# Fitting a minibinder to a pyridoxamine 5'-phosphate oxidase domain

The surface this binder covers is a patch of proline, isoleucine and other nonpolar side chains, bordered by loops rich in lysine and arginine. It belongs to our target, a pyridoxamine 5'-phosphate oxidase N-terminal domain-containing protein. Every structure and binding outcome here comes from prediction, and none has been measured.

Target sequence: MNSLEIITSFLKENPIQILSTSSDKKPISRPIGSFLLIKNKLCYCMNKNKAMHEQLCQNPFICICVCAKDFTWLRLHAKIKFSDDLSLKQEFINQNKTRFKDPKDINFAVFYLTHIKAELHKGLEIQKFEF

Starting minibinder, 93 residues: SKSPEEVRQAFEEMARDIREFARRAERGEVGRFDAPGVAQLDALETPELRERYVQRARELIDEAKRRATSPKAKELLDYALRAIQVMAAAAGD

This is the structural model for those sequences.
């Protein structure tokens, strides 16, 4: 399996992720569950009225941490990019990952990850991925 | 701001989605990635509404678990409830 397939498989088994943003040098974390793989991009949706949206506008660098039940865990650093692509928004609707019904809703935000650096930890073993 | 109709629809969607998830889980057709009920939390703007939503989800999942025969389906239903609980607690963030 290539890097994207390995990371995607782990995220699908552990869909609730802890996503950390930073604004004014202060880290802020919350659970997020809106992940989809679309066109080989790790995509997320959100409502623009959430504090996370402003934080991402100020600083697009994030860290995602996921700990599985067996204590295998992932740390993923990335830069996000917001997308206006209506086809990505429609896919979130089709997959029932959002309450938005109209891809053109002004509050409907989608972003995907770029510059991904990830570490998958299993015991003392670490697999590193970059893409 | 959310209307009473949007709130009612969120509860109805959650109930429909949990029942369908349970049926598909029994047939081995879904995994954790397909767990429902989280997206609708955006319609629930107060802690009281989120608490009522979680309680209703618990009732529906408990009912589905009583009918389920597959151990994997029961595990997926437990996961779905925990995901809803976690995301409901975080929804005010």
């Amino acid at each position: 399996m290539n890097s994207l397939e390995i990371i995607t498989s782990f995220l699908k088994e552990n869909p609730i992720q802890i996503l950390s943003t930073s604004s004014d040098k202060k880290p802020i974390s919350r659970p997020i569950g809106s992940f989809l793989l679309i066109k080989n991009k790790l995509c997320y949706c959100m409502n623009k009225n959430k504090a996370m949206h402003e934080q991402l506008c100020q600083n697009p660098f994030i860290c995602i941490c996921v700990c599985a039940k067996d204590f295998t865990w992932l740390r993923l650093h990335a830069k996000i990019k917001f997308s206006d692509d209506l086809s990505l928004k429609q896919e979130f609707i089709n997959q029932n990952k959002t309450r938005f019904k109209d891809p053109k809703d002004i509050n409907f935000a989608v972003f995907y990850l770029t510059h991904i650096k990830a570490e998958l930890h299993k015991g003392l073993e670490i697999q590193k991925f970059e893409f | 701001s959310k209307s009473p109709e949007e709130v009612r629809q969120a509860f109805e969607e959650m109930a429909r989605d949990i029942r369908e998830f349970a049926r598909r889980a029994e047939r081995g057709e879904v995994g954790r990635f397909d767990a429902p009920g989280v997206a609708q939390l955006d319609a629930l703007e107060t802690p009281e509404l989120r608490e009522r939503y979680v309680q209703r989800a618990r009732e529906l999942i408990d009912e589905a678990k009583r009918r389920a025969t597959s151990p994997k389906a029961k595990e997926l239903l437990d996961y779905a409830l925990r995901a809803i609980q976690v995301m409901a607690a975080a929804a005010g963030d």

At the start, the binder's helix 4 lies across the target's Pro15, Ile16, Pro31 and Ile32. A binder loop sets Phe33 among the target's Lys12, Phe35, Leu36 and Lys97, while helices 1 and 2 face the target loop running from Asn96 to Lys101. Each variant mutates the current lead, the best binder design so far, and is compared with it.

## Helix 4 and the nonpolar patch

Tyr79→Arg + Val86→Thr is classed as strongly affinity-reducing in the prediction. Tyr79 rests on the target's Pro15 and Val86 on its Pro31, but the variant cannot be placed reliably at all. Prolines offer mostly hydrocarbon, so a charge and a hydroxyl are plausibly poor partners, though either mutation could be responsible.

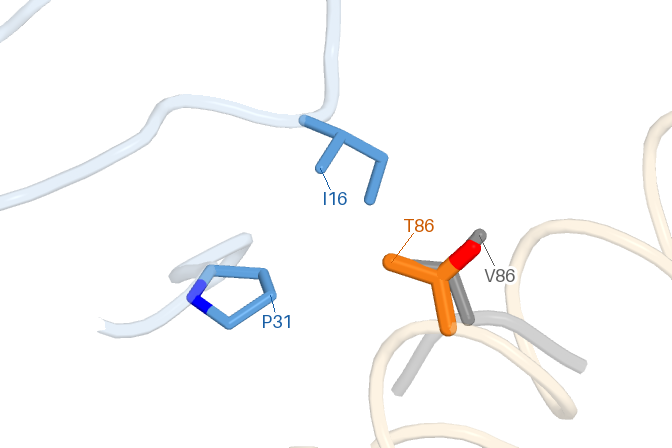
Val86→Thr near the target's Ile16 and Pro31, with the old side chain gray, the new one orange and target residues blue. These views use one predicted model apiece and draw its polar contacts as dashes; only those that persist from model to model count as bonds in the text.

Arg82→Phe probably makes a much better binder, by the prediction, and becomes the current lead. This helix 4 position trades a flexible, charged side chain for an aromatic ring. Neither touches the target consistently in this comparison, so the contacts leave the gain unexplained.

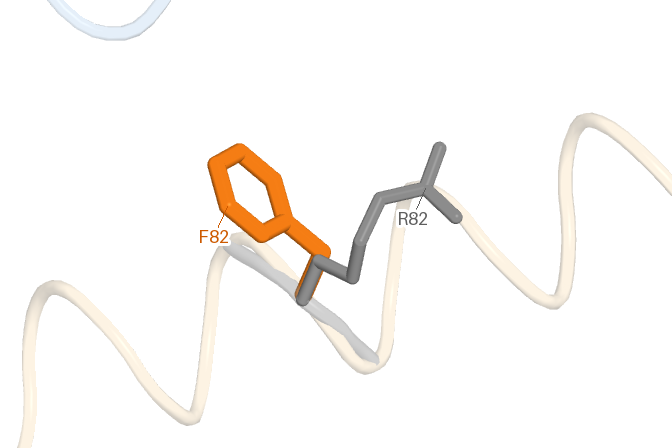
Arg82→Phe, with no target residue near enough to be drawn.

The Lys74→Arg + Ala83→Tyr variant is predicted to outperform the current lead, and both mutations carry forward. Position 74 has no lasting target contact either way. Tyr83 keeps alanine's contact with the target's Ile16 and adds a hydrogen bond to the target backbone at Gly33. The binder's Phe82 and Val86 now also meet that isoleucine, while Met87 leaves it. Tyrosine, with a ring for packing and a hydroxyl for the backbone, looks the likelier contributor, but it is not tested alone.

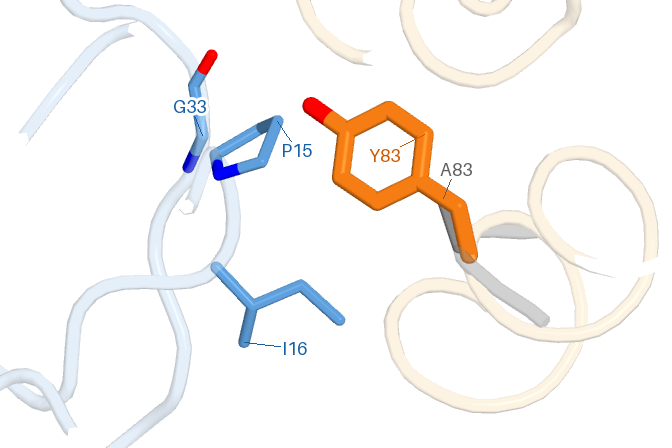
Ala83→Tyr beside the target's Pro15, Ile16 and Gly33.

## Helices 1, 2 and 4 across the site

Owing to Asp17→Leu + Ala91→Asp, the modelled complex weakens sharply. On helix 1, leucine cannot make Asp17's hydrogen bond to the target's Asn96 and only grazes it. At the end of helix 4, the backbone hydrogen bond from position 91 to the target's Lys50 disappears. The binder's Asp42 gains a salt bridge to that lysine while its Gln40 leaves the target's Arg99, an exchange that apparently fails to compensate.

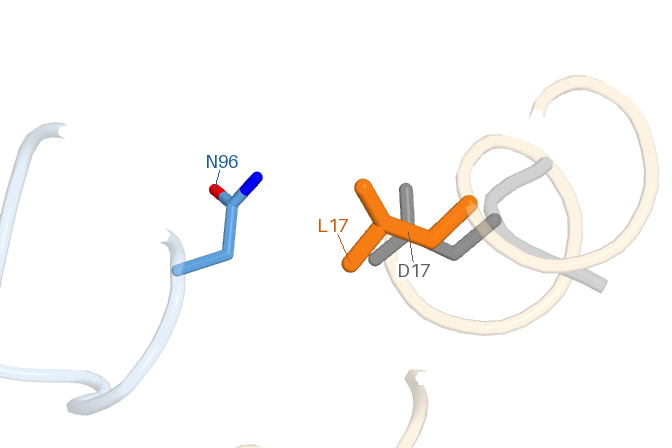
Asp17→Leu next to the target's Asn96.

Phe82→Ile + Tyr83→Leu, set against the current lead, comes out far worse in predicted binding. Ile82 loses contact with the target's Ile16. Leu83 still touches it but has no hydroxyl to offer the target's Gly33. Both replacements are hydrophobic, which suggests that reach and shape matter here as well as greasiness.

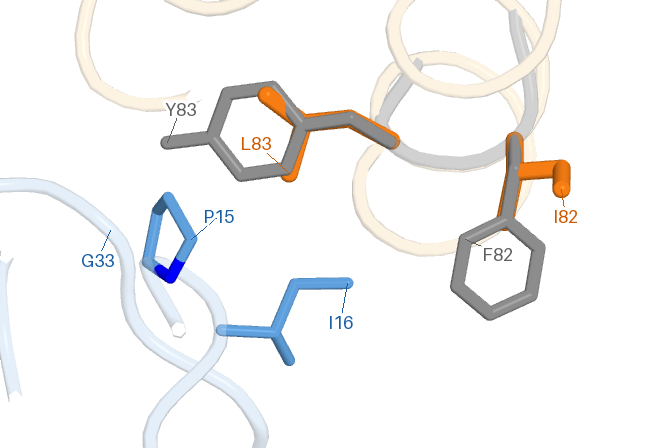
Tyr83→Leu and Phe82→Ile with the target's Pro15, Ile16 and Gly33.

Ala43→Val falls in the affinity-neutral class, as computed, and is not kept. Both side chains sit on helix 2 against the target's Arg99. The extra methyl groups seem to fit without finding anything new to do.

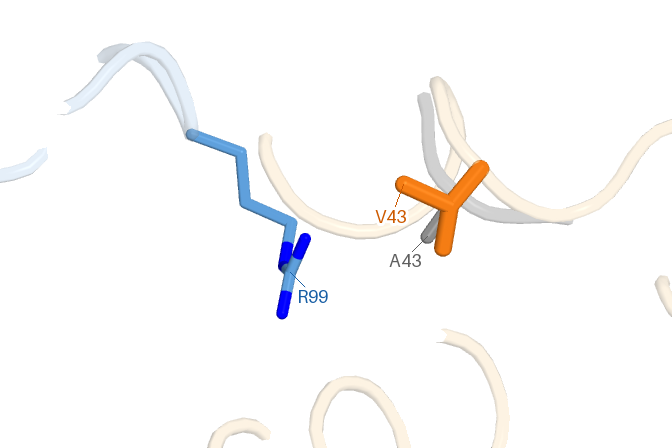
Ala43→Val against the target's Arg99.

Ala39→Gly + Met87→Ile probably gives a worse binder in the model. On helix 2, Gly39 swaps contact with the target's Thr98 for a backbone-to-backbone hydrogen bond with its Arg99, which the binder's Ala43 stops touching. Ile87 holds the target's Ile32 but loses its Pro31. The binder's Phe33 also gains a backbone hydrogen bond to the target's Lys97, so the lost packing, or glycine's tendency to loosen helices, may outweigh the new bonds.

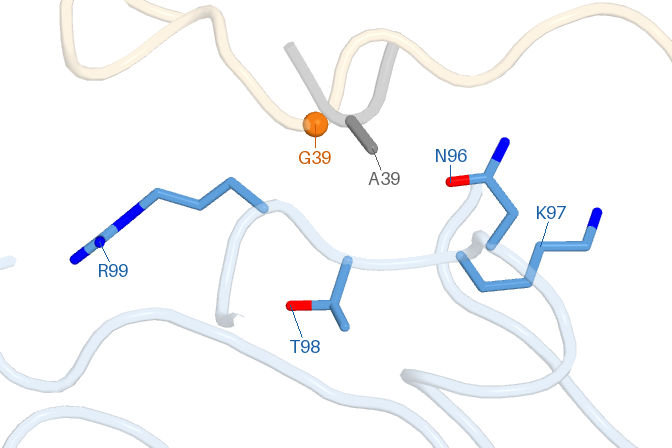
Ala39→Gly alongside the target's Asn96, Lys97, Thr98 and Arg99.

The Met87→Asp variant's predicted binding underperforms the current lead by a wide margin, and no dependable bound arrangement emerges. Methionine lies against the target's Pro31 and Ile32. Aspartate would have to shed water to sit there, with no charge on either residue to repay the cost, which probably explains the result.

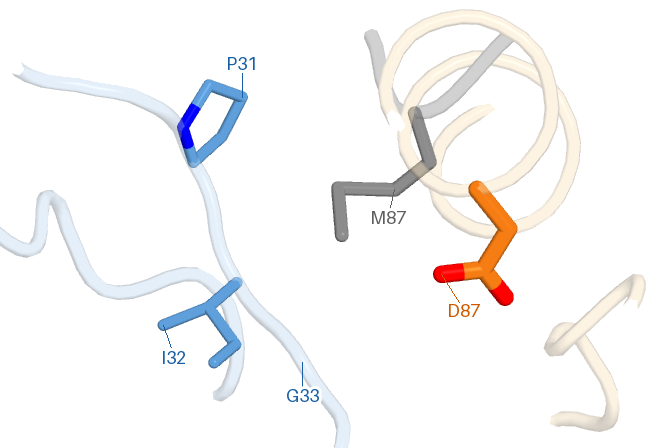
Met87→Asp by the target's Pro31, Ile32 and Gly33.

## Around the target's Pro15

With Arg32→Ala, the predicted complex weakens greatly. This binder loop position touches the target's Pro15 both before and after, so the contacts do not account for the drop. Arginine's long side chain may cover more surface or help hold the loop in shape.

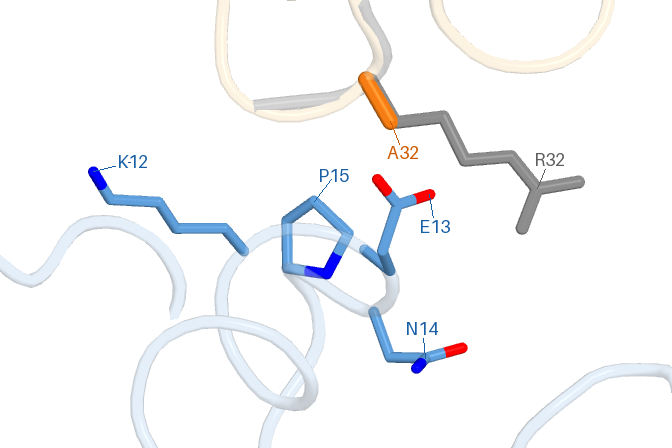
Arg32→Ala near the target's Lys12, Glu13, Asn14 and Pro15.

Tyr79→Lys + Val86→Ile is computed to be far worse than the current lead, and the model finds no convincing way to seat it. Val86 normally touches the target's Ile16 and Pro31, and isoleucine is a modest, nonpolar enlargement. As in the first variant, a positive charge replaces the ring lying on the target's Pro15. That shared feature points to position 79, although position 86 changes both times too.

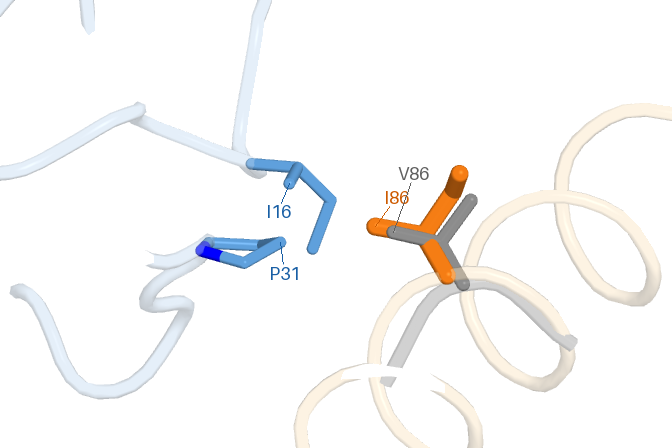
Val86→Ile with the target's Ile16 and Pro31.

## The charged rim and the binder's loops

Lys2→Ala + Gln9→Arg is classed as affinity-enhancing by the prediction, and the pair joins the current lead. Position 2, near the N-terminus, makes no regular target contact. On helix 1, Gln9 brushes the target's Arg99, while Arg9 brushes its Lys101.

The larger change is indirect. The binder's Glu13 loses a salt bridge to the target's Arg99, and its Gln40 and Ala43 leave that arginine too. The binder's Asp42 now lies against it, forms a salt bridge with it and also meets the target's Asn47. This rearrangement may underlie the gain, but neither mutation can be credited separately.

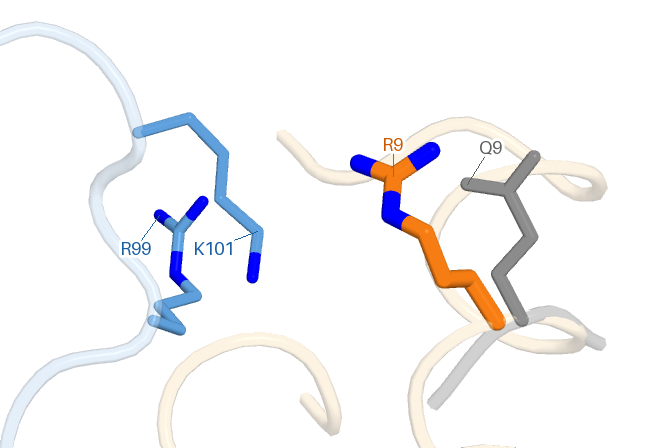
Gln9→Arg near the target's Arg99 and Lys101.

Asp93→Phe is expected to make a worse binder. The C-terminal aspartate forms a salt bridge with the target's Arg30, whereas phenylalanine finds no stable partner. The backbone hydrogen bond from the binder's Ala91 to the target's Lys50 goes as well, suggesting that the charge pair helps pin down this end of the chain.

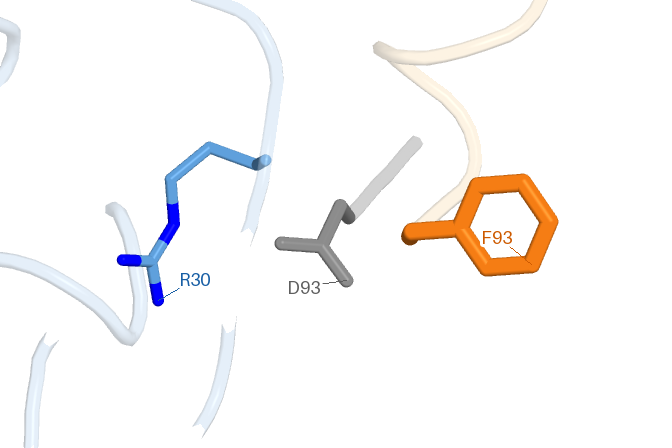
Asp93→Phe beside the target's Arg30.

The Phe33→Trp + Phe82→Ile variant underperforms the current lead in predicted binding. Trp33 still meets the target's Lys12, Phe35 and Leu36, but trades packing against its Lys97 for a backbone hydrogen bond to it. Ile82 again fails to hold the target's Ile16. That loss could be enough, so tryptophan's own effect remains uncertain.

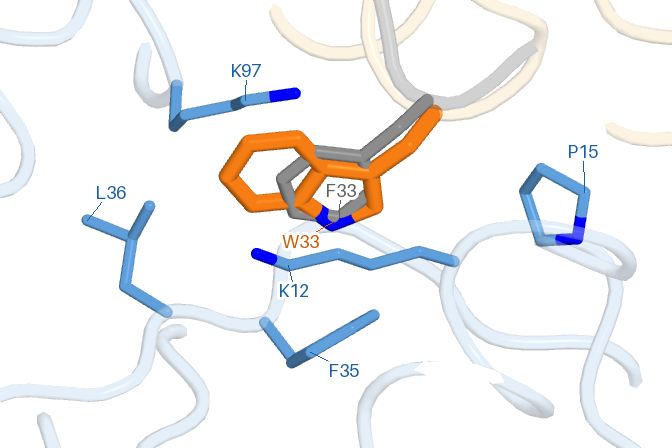
Phe33→Trp among the target's Lys12, Pro15, Phe35, Leu36 and Lys97.

As a result of Glu13→Tyr + Asp42→Tyr, the computed complex becomes much weaker. Position 13 loses its salt bridge to the target's Lys101. Tyr42 still lies against the target's Arg99 and makes a backbone hydrogen bond with it, but gives up the salt bridge and the hold on the target's Asn47. The binder's Asp93 also swaps its salt bridge to the target's Arg30 for a backbone hydrogen bond to its Lys50. Neutral rings appear to be poor substitutes for acids along this positive rim.

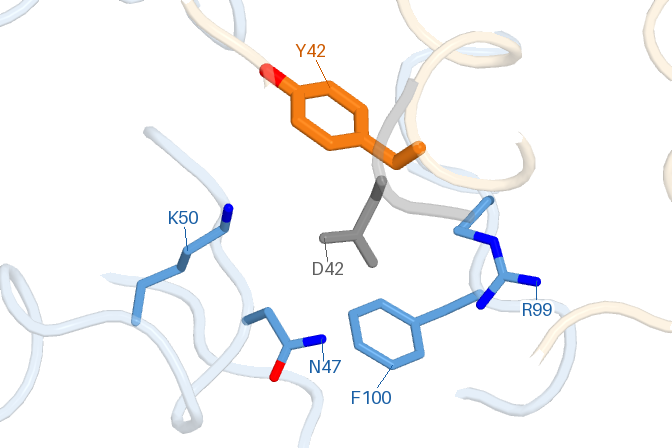
Asp42→Tyr with the target's Asn47, Lys50, Arg99 and Phe100.

Asp17→Ser + Ala39→Asn is about equivalent to the current lead in predicted binding and is not carried forward. Ser17 drops the hydrogen bond to the target's Asn96, but Asn39 bonds to that residue, including its backbone, and lies along the target's Lys97, Thr98 and Arg99. Elsewhere, the binder's Met87 regains the target's Ile16, and its Glu13 loses the salt bridge to the target's Lys101. Gains and losses may simply cancel.

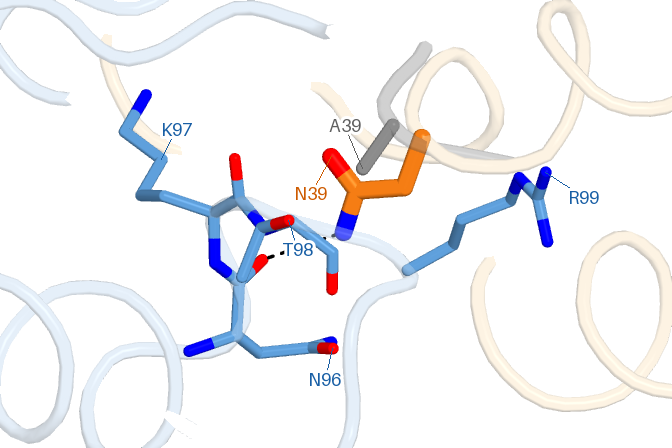
Ala39→Asn beside the target's Asn96, Lys97, Thr98 and Arg99.

## Helix 4 and its polar neighbors

Tyr83→Leu + Asp93→Trp is predicted to be strongly affinity-reducing, leaving the binder without a well-defined position on the target. The pair removes both the hydroxyl that reaches the target's Gly33 and the acidic side chain that pairs with its Arg30. Earlier variants that lose either one also fare worse, so both may contribute.

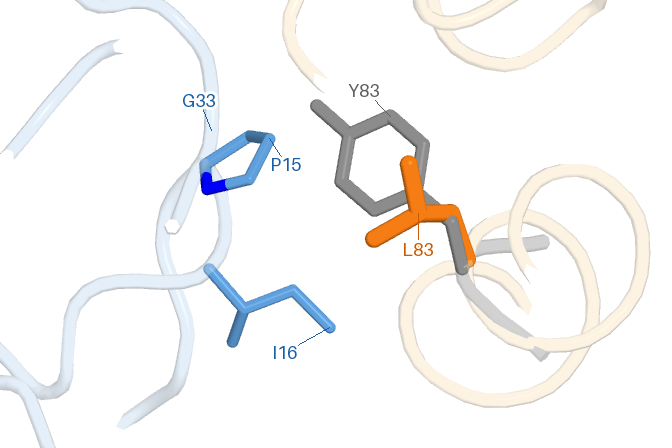
Tyr83→Leu near the target's Pro15, Ile16 and Gly33.

Asp17→Gln + Met87→Ile is probably a worse binder, according to the model. Gln17 touches the target's Asn96 without hydrogen bonding, while Ile87 this time keeps both the target's Pro31 and Ile32. The binder's Tyr83 settles against the target's Gly33, but Glu13 and Phe33 of the binder lose their links to the target's Lys101 and Lys97, respectively. The cost may lie at the rim, although both variants carrying Ile87 fall behind.

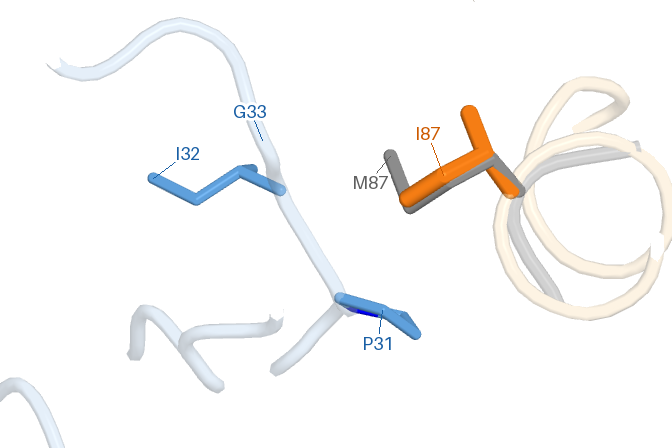
Met87→Ile with the target's Pro31, Ile32 and Gly33.

The Ala91→Met variant is expected to bind less well than the current lead. The backbone hydrogen bond to the target's Lys50 gives way to a glancing contact, even as the binder's Asp42 gains a salt bridge to that lysine. Aspartate at 91 loses the same bond, suggesting that a small side chain lets the backbone approach.

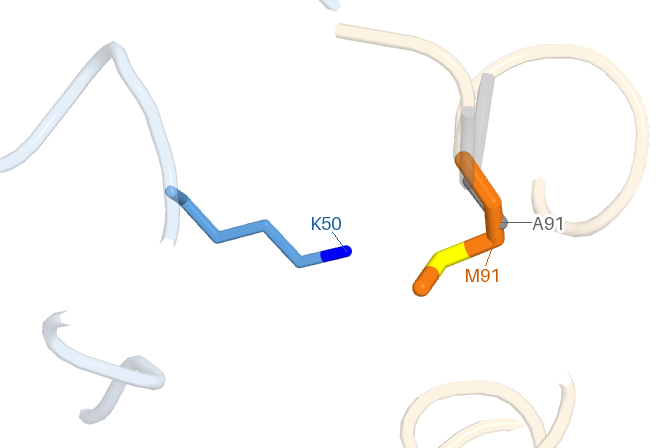
Ala91→Met next to the target's Lys50.

With Asp42→Glu + Phe82→His, the predicted complex weakens severely. Glu42 keeps the charge and still touches the target's Arg99, yet loses both the salt bridge and the contact with the target's Asn47. The smaller, more polar His82 only skims the target's Ile16. Side-chain length may matter at 42 and a large nonpolar face at 82, but their shares cannot be separated.

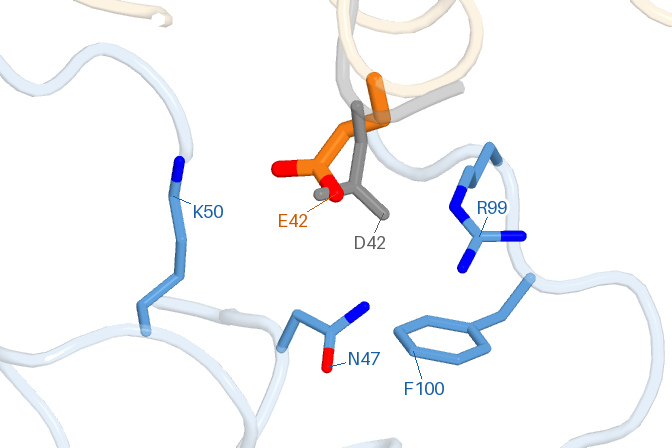
Asp42→Glu among the target's Asn47, Lys50, Arg99 and Phe100.

## What the target asks of a binder

The best design overall carries Lys2→Ala + Gln9→Arg + Lys74→Arg + Arg82→Phe + Ala83→Tyr. It is predicted to bind far better than the start, with a confidently modelled interface.

Final sequence: SASPEEVRRAFEEMARDIREFARRAERGEVGRFDAPGVAQLDALETPELRERYVQRARELIDEAKRRATSPKARELLDYALFYIQVMAAAAGD

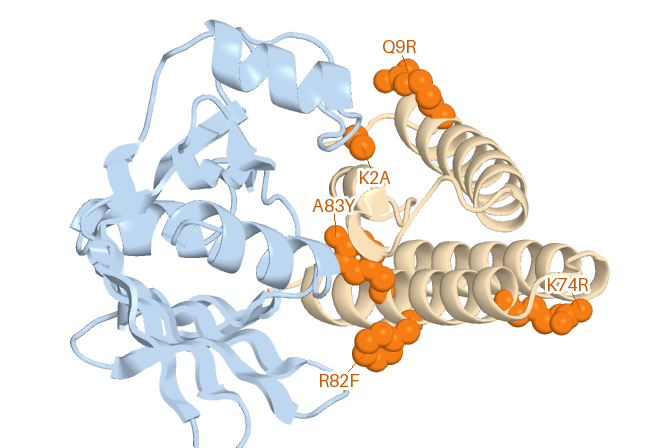
The whole final complex, with the target pale blue, the binder pale orange and side chains that differ from the start as orange spheres.

The predictions favor a largely nonpolar, aromatic face on helix 4. That means Tyr79 on the target's Pro15, Phe82 and Tyr83 on its Ile16, and Val86, Met87 and Ala90 around its Pro31, with Tyr83 also bonding to the target backbone. In the binder's loop, they favor keeping the long Arg32 and the aromatic Phe33.

At the rim, they favor acids in the right places: Asp42 for the target's Asn47 and Arg99, Glu13 for its Lys101 and Asp93 for its Arg30. The binder's Glu6 also pairs with the target's Arg99 in the final model. The target's Asn96 seems to want a hydrogen-bond partner, from Asp17 or perhaps an asparagine at binder position 39, and binder position 91 does best small.

The predictions argue against charge at binder position 87 and probably 79, against giving up the rings at 82 and 83, and against swapping rim acids for bulky neutral side chains. Much of this evidence comes from paired mutations, and the clearest single-mutation cases concern binder positions 32, 82, 87, 91 and 93.